# Tuning a minibinder against an SRPBCC family protein

The target is an SRPBCC family protein from Actinomycetes.

Target sequence: MRLRRRAVPEPVRHRDSLLPGERVLAWATLPRAGRARSYAVATQRALHAEVLPTGRVPWDAVVRASWDEPWLDVLVDVAGAGRRRVRLELTEPGEVPVVVRERVNASIVVAQRVELRDNAGARLVGRRGSDDGVLRWDVVFDAGLDPQDPMLRDLAEAALAELRSGWGV

Starting binder sequence: MKKLRITAVDENGKEYTFNMPIDDDDLKYDFMYFKAEDGEYYSLYNNKDEPVLIKYDDDGNEAKTYKIISTEVVQ

Structure prediction before any mutation:
């Protein structure tokens, strides 16, 4: 049986949100809005869908993504606007779930658990920007810790500062 | 900058060499659609059974299909 090749839909090829140099790796069909077909598009730099902020989110701004067919759930962190959860129903998912997982994982260049004090820890995460190459940092405290505890915040900032110095930033 | 050198044949068996803006990290994917340095648009289907390169025309239609014989990552 010969492998079926999927032709690239015109709306995917001519998508307005694509930046110069972006390469389309996968697309998925979304439920229709009226008669127009709608698509989610994954490139080496970003996830594209109309429901996303500005229609496009670079991979380093995707905090988490999960695939539970037919739902692609993404948590995006838009600078100055906070975190937003977006659920996309992929009626024909193609390779989008695979590409999303790989690109979100690839955006993480360092992930390090640190102990802040007795049995209180955090995960330090550095992500490289898909568009600009800039290293961005996040701290995730262990479940059950008070993220407003000033001692934990001071310890986490110190640990993050030391980690950042090792990366030249 | 790393590139992919592609040796491929058209439907008449004529051989072509392409240098595409594709690197090692991109080769893990089965499919890519991109603009090449010649200003033209291509799809690369990196399927082990039938790897092909497709060139698009100015109207966005598939204009020519090349069967890939070999690829090499070059600098």
């Amino acid at each position: 049986m010969r492998l079926r090749r999927r032709a690239v839909p015109e709306p995917v090829r001519h998508r307005d949100s694509l930046l110069p140099g972006e390469r389309v790796l996968a697309w998925a069909t979304l439920p229709r809005a009226g008669r127009a077909r709608s698509y989610a598009v994954a490139t080496q730099r970003a996830l594209h869908a109309e429901v996303l902020p500005t229609g496009r989110v670079p991979w380093d701004a995707v905090v988490r993504a999960s695939w539970d067919e037919p739902w692609l759930d993404v948590l995006v962190d838009v600078a100055g606007a906070g975190r937003r959860r977006v659920r996309l129903e992929l009626t024909e998912p193609g390779e989008v779930p695979v590409v999303v997982r790989e690109r979100v994982n690839a955006s993480i260049v360092v992930a390090q658990r640190v102990e802040l004090r007795d049995n209180a820890g955090a995960r330090l995460v550095g992500r490289r920007g898909s568009d600009d190459g800039v290293l961005r940092w996040d701290v995730v405290f262990d479940a059950g810790l008070d993220p407003q505890d000033p001692m934990l915040r001071d310890l986490a900032e110190a640990a993050l500062a030391e980690l950042r110095s090792g990366w030249g930033v | 900058m790393k590139k992919l050198r592609i040796t491929a044949v058209d439907e008449n068996g004529k051989e072509y060499t392409f240098n595409m803006p594709i690197d090692d990290d991109d080769l893990k994917y089965d499919f890519m659609y991109f603009k090449a340095e010649d200003g033209e648009y291509y799809s690369l289907y990196n399927n082990k059974d039938e790897p092909v390169l497709i060139k698009y025309d100015d109207d966005g239609n598939e204009a020519k299909t090349y069967k890939i014989i070999s690829t090499e990552v070059v600098q």

Every structure and binding outcome here is a computational prediction, and none comes from an assay.

## A loop near the target's E102

Is the binder's K28→Q variant better than the starting design, worse, or the same? It is predicted to bind better, and it becomes the parent sequence, the one that later mutations build on. Lysine and glutamine both only graze the target's E102 from this loop, and the binder's G60 loses its backbone hydrogen bond to the target's R13. The contacts don't explain the gain.

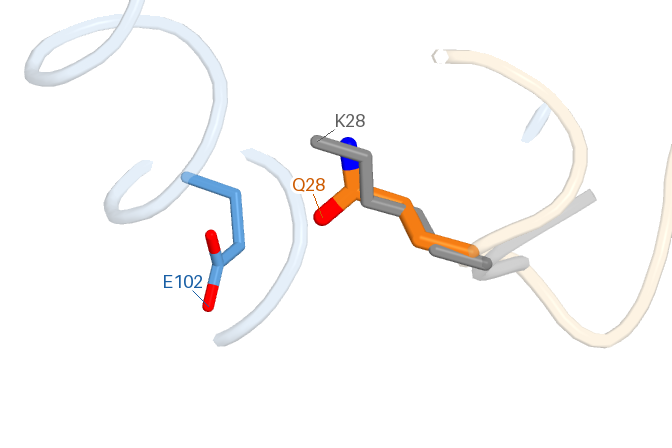
K28→Q beside the target's E102, with the old side chain in gray, the new one in orange and target residues in blue. Each close-up shows one of several predicted models, with close polar atoms joined by dashes; the text counts only contacts that most of the models share.

## The third and fourth strands

Would an M32→F variant outcompete the parent sequence for the target? No, it is predicted to lose badly. M32, on the binder's third strand, rests against the target's L25, and with phenylalanine no reliable complex emerges. A rigid ring may not fit where flexible methionine does.

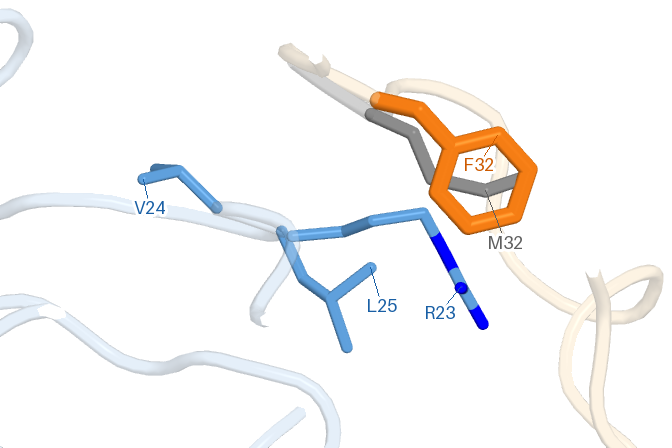
M32→F with the target's R23, V24 and L25.

Are A36→G and S43→T together bad news for binding? Yes, predicted binding is far worse, and the binder's placement becomes uncertain. In the parent sequence, A36 has no lasting target contact and S43 just brushes the target's V8. Either mutation might disturb its strand, but this variant cannot separate them.

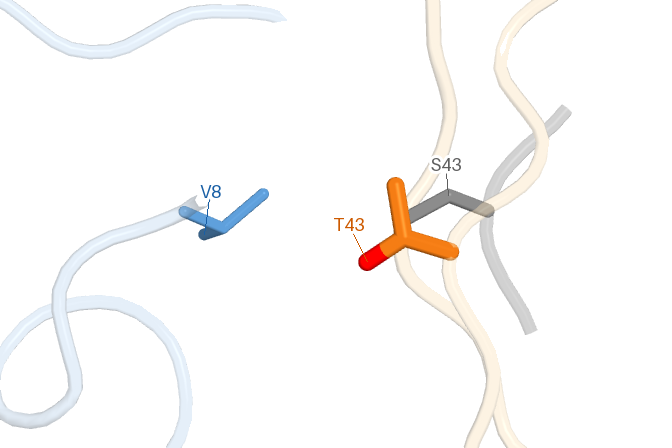
S43→T beside the target's V8.

True or false: an F31→L variant and the parent sequence bind about equally? False, the variant is predicted to bind far worse. The binder's F31 sits on a hydrophobic patch formed by the target's V8, V24 and L25, while leucine yields no convincing bound structure. It is hydrophobic too, but probably too small to cover the patch.

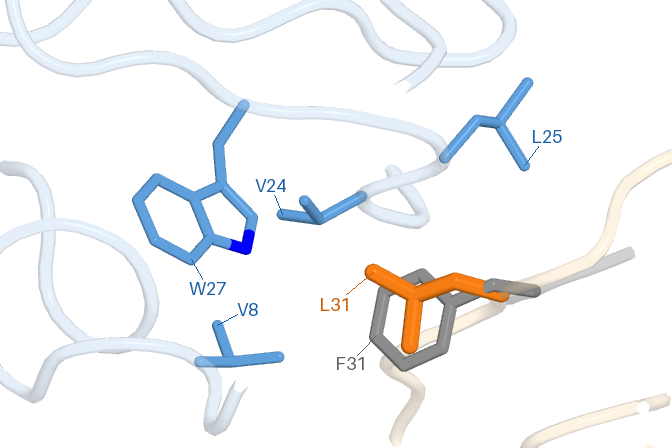
F31→L among the target's V8, V24, L25 and W27.

## Around the target's N-terminal loop

What's the call on E50→Q: keep, cut or indifferent? Indifferent, since predicted binding is flat, and the parent sequence retains E50. Neither side chain makes steady contact with the target from this binder loop, so removing the charge seems to cost little.

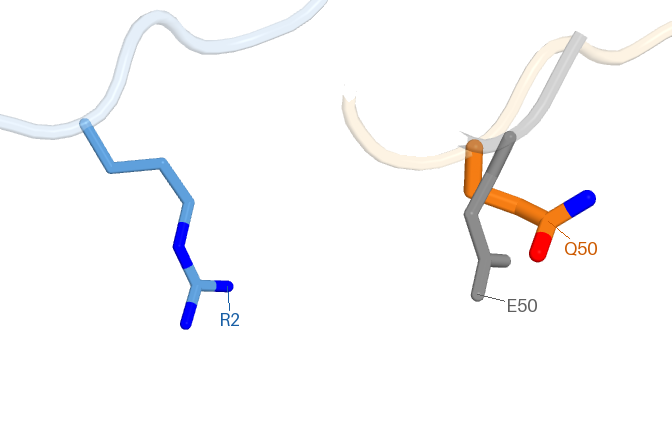
E50→Q with the target's R2.

Suppose E62→P goes into the binder: what happens to binding? It is expected to weaken sharply. E62 forms a salt bridge with the target's R5, and the proline variant cannot be placed with confidence. Proline both removes the charge and constrains the loop's backbone, and either could matter.

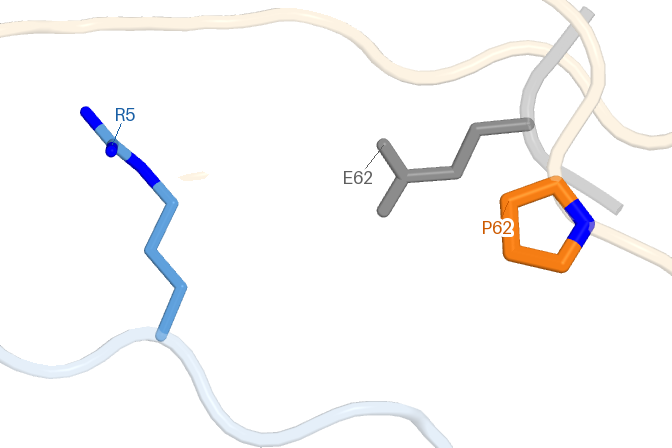
E62→P beside the target's R5.

Is E62→Q better than the parent sequence, worse, or the same? Far worse in the prediction, again with no trustworthy complex. Glutamine has nearly the shape of glutamate but cannot form a salt bridge with the target's R5. Taken together, the two variants suggest that this position needs its negative charge.

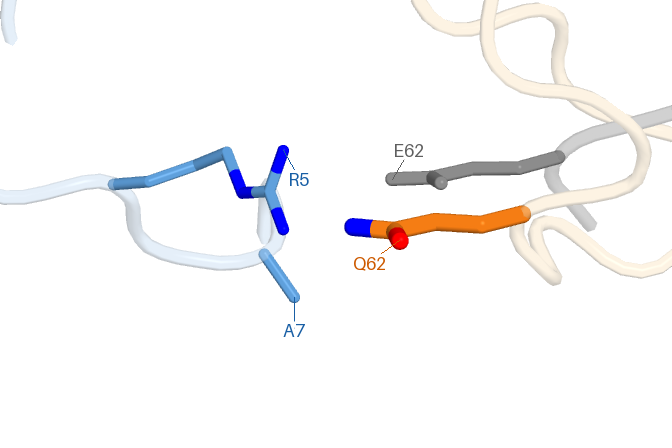
E62→Q with the target's R5 and A7.

Would I54→W outcompete the parent sequence? No, it is predicted to fall far behind. I54, on the binder's fifth strand, lies against the target's R5, and tryptophan leaves the binding arrangement unresolved. Its large double ring plausibly crowds the arginine.

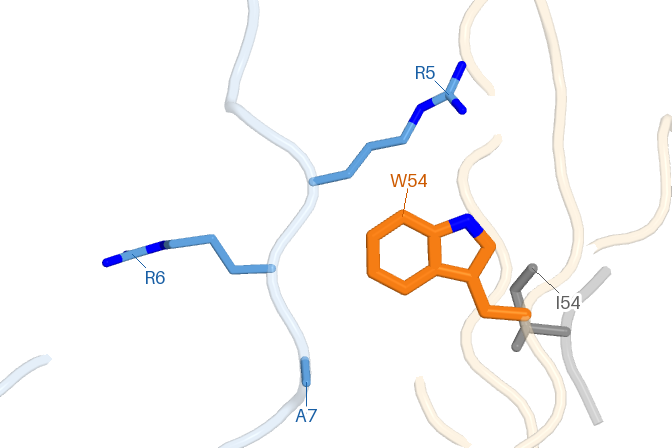
I54→W with the target's R5, R6 and A7.

Is Y45→H bad news for the binder? Yes, computed binding drops steeply, and no dependable bound structure remains. Y45, on the fourth strand, presses against the target's R5 and hydrogen-bonds to the backbone of the target's R6. The shorter histidine probably cannot do both jobs.

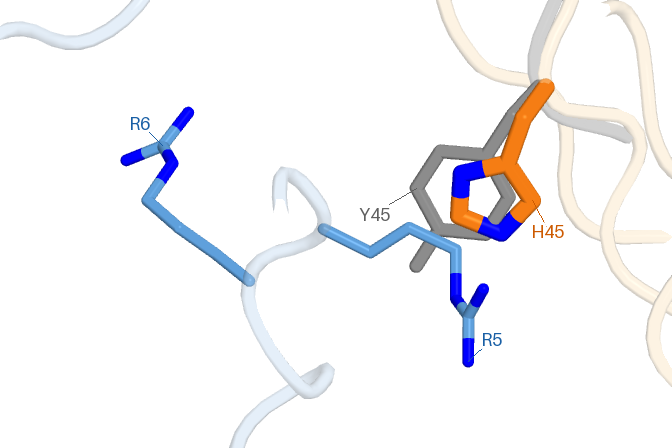
Y45→H laid onto the parent sequence's pose, with the target's R5 and R6.

Y45→W binds about as well as the parent sequence: true or false? False, it is predicted to bind worse, though the loss is smaller than with histidine. Tryptophan lies against the target's R5 and R6 but gives up the hydrogen bond to the backbone. A large ring seems to preserve packing without replacing tyrosine's hydroxyl, so Y45 stays.

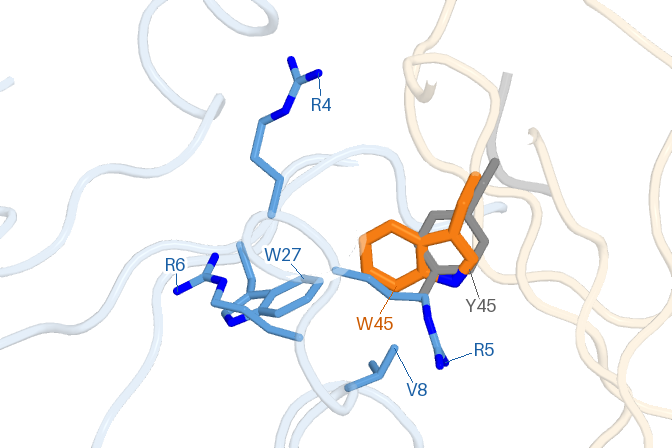
Y45→W with the target's R4, R5, R6, V8 and W27.

## The target's R23 and the nearby helix

Should we keep I22→M, cut it, or be indifferent? Be indifferent, because modelled binding hardly moves, and the parent sequence retains I22. Both side chains only skim the target's R23. The binder's G60 regains its hydrogen bond to the target's R13, with no evident benefit.

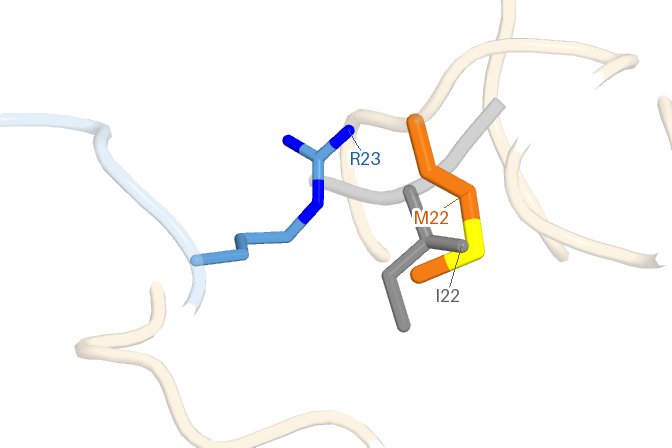
I22→M beside the target's R23.

What happens if D26→G and E50→R are introduced together? Binding is predicted to weaken greatly, with no clear placement on the target. Glycine removes the salt bridge between the binder's D26 and the target's R23. E50 has no steady contact to lose, but arginine there might repel the target's arginine-rich N-terminus. Either or both could be responsible.

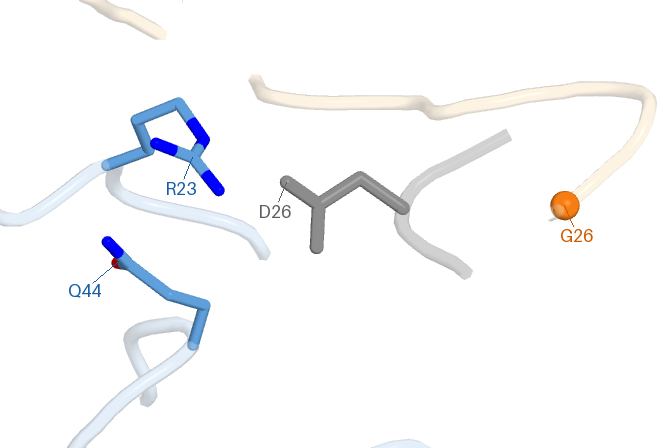
D26→G laid onto the parent sequence's pose, with the target's R23 and Q44.

Does M32→L bind better than the parent sequence, worse, or the same? About the same by prediction, and M32 stays. Methionine rests on the target's L25, whereas leucine only brushes V24 and L25, and the binder's F31 also loses its contact with L25. Looser packing seems tolerable here, which fits the idea that phenylalanine's problem is bulk or shape.

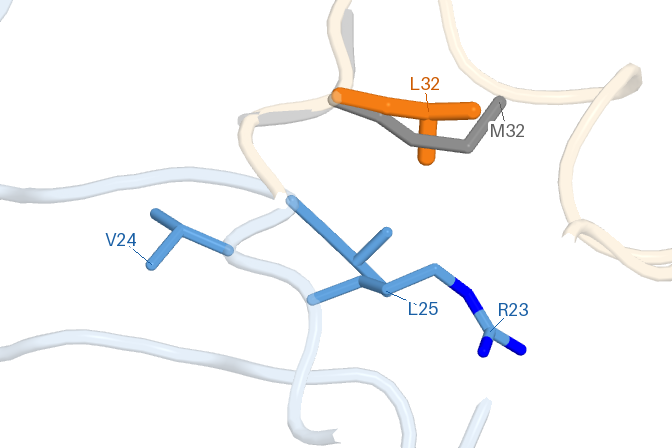
M32→L with the target's R23, V24 and L25.

Would D25→H outcompete the parent sequence? Yes, it is predicted to, and it becomes the new parent sequence. Aspartate has no stable target contact from this loop, while histidine settles against R103 and A106 on a target helix.

Elsewhere, the binder's D23 gains a salt bridge to the target's R103, its Y29 hydrogen-bonds to the target's E102, and its Y56 packs against the target's R13. Replacing one acid in a very acidic loop may let that loop sit more snugly against the helix.

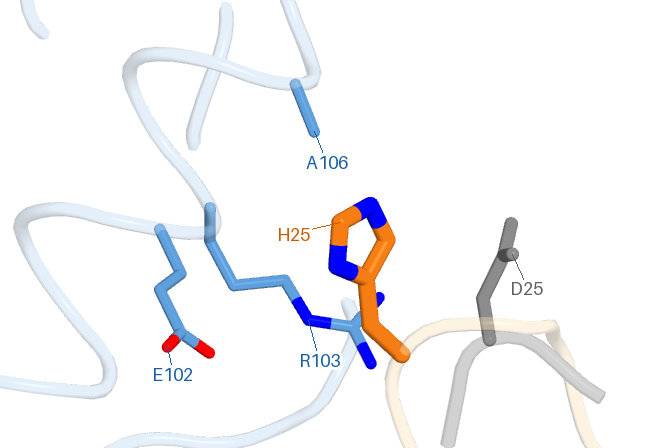
D25→H with the target's E102, R103 and A106.

Is F34→Y bad news for binding? It is predicted to be neither good nor bad, so the parent sequence is unchanged. Either ring on the binder's third strand lies against the target's R23, and the added hydroxyl brings no new contact. The binder's Y29 loses its hydrogen bond to the target's E102, apparently at little cost.

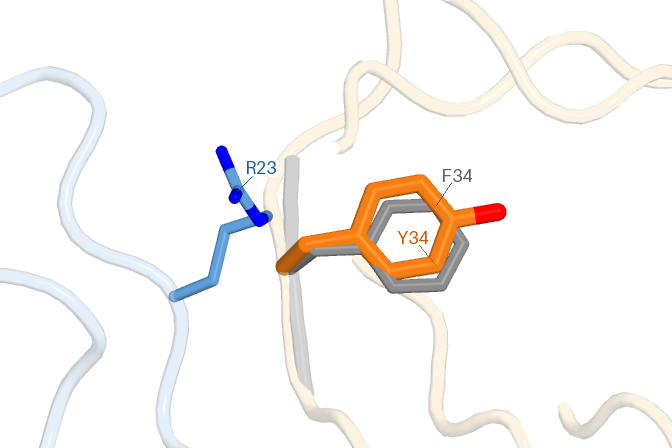
F34→Y beside the target's R23.

True or false: a variant with both N19→D and F34→Y binds about as well as the parent sequence? False, it is predicted to bind better, and both mutations are kept. Y34 rests on the target's R23 as F34 does, and position 19, on the binder's second strand, has no steady target contact before or after.

Since F34→Y alone is neutral, the gain points to N19→D, at least alongside Y34. The contacts don't account for it, though extra negative charge may suit this arginine-rich surface from a distance.

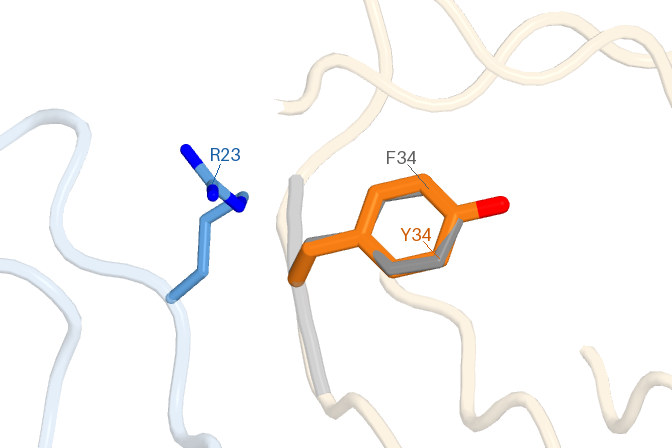
F34→Y in the double variant, beside the target's R23.

## The whole interface

The best design carries N19→D, D25→H, K28→Q and F34→Y. It is predicted to bind far better than the start, with a confidently modelled interface.

Final binder sequence: MKKLRITAVDENGKEYTFDMPIDDHDLQYDFMYYKAEDGEYYSLYNNKDEPVLIKYDDDGNEAKTYKIISTEVVQ

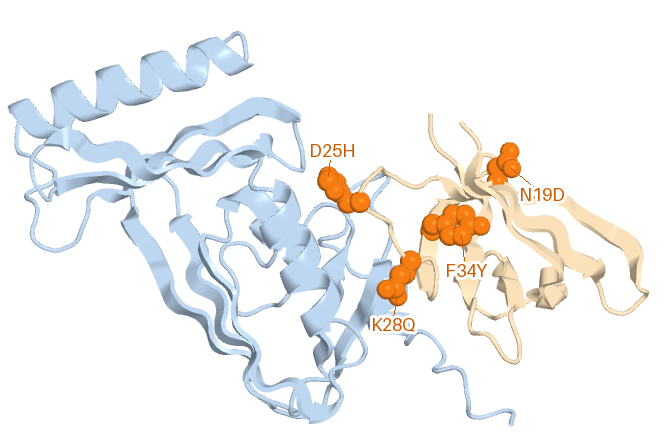
The final complex, with the target in pale blue, the binder in pale orange and side chains that differ from the start as orange spheres.

At the centre, the predictions favor an aromatic-rich third strand. The binder's F31 covers the target's V8, V24, L25 and W27, while its Y33 pairs backbone to backbone with V24 and joins Y56 against the target's R13. Position 32 accepts methionine or leucine, and position 34 phenylalanine or tyrosine.

Around that centre, they favor acids facing arginines. The binder's E62 pairs with the target's R5, D49 with the target's R4, and both D23 and D26 with the target's R23 and R103, although only E62 is tested by itself. The target's R5 also appears to want tyrosine at binder position 45 and a compact hydrophobic side chain at 54. Near the target's helix, histidine is preferred to aspartate at 25, and glutamine to lysine at 28.

The predictions argue against shrinking F31, putting bulky rings at 32 or 54, trading Y45 for histidine or tryptophan, and removing the charge at 62. They also disfavor A36→G with S43→T, and D26→G with E50→R, without showing which member of each pair does the harm.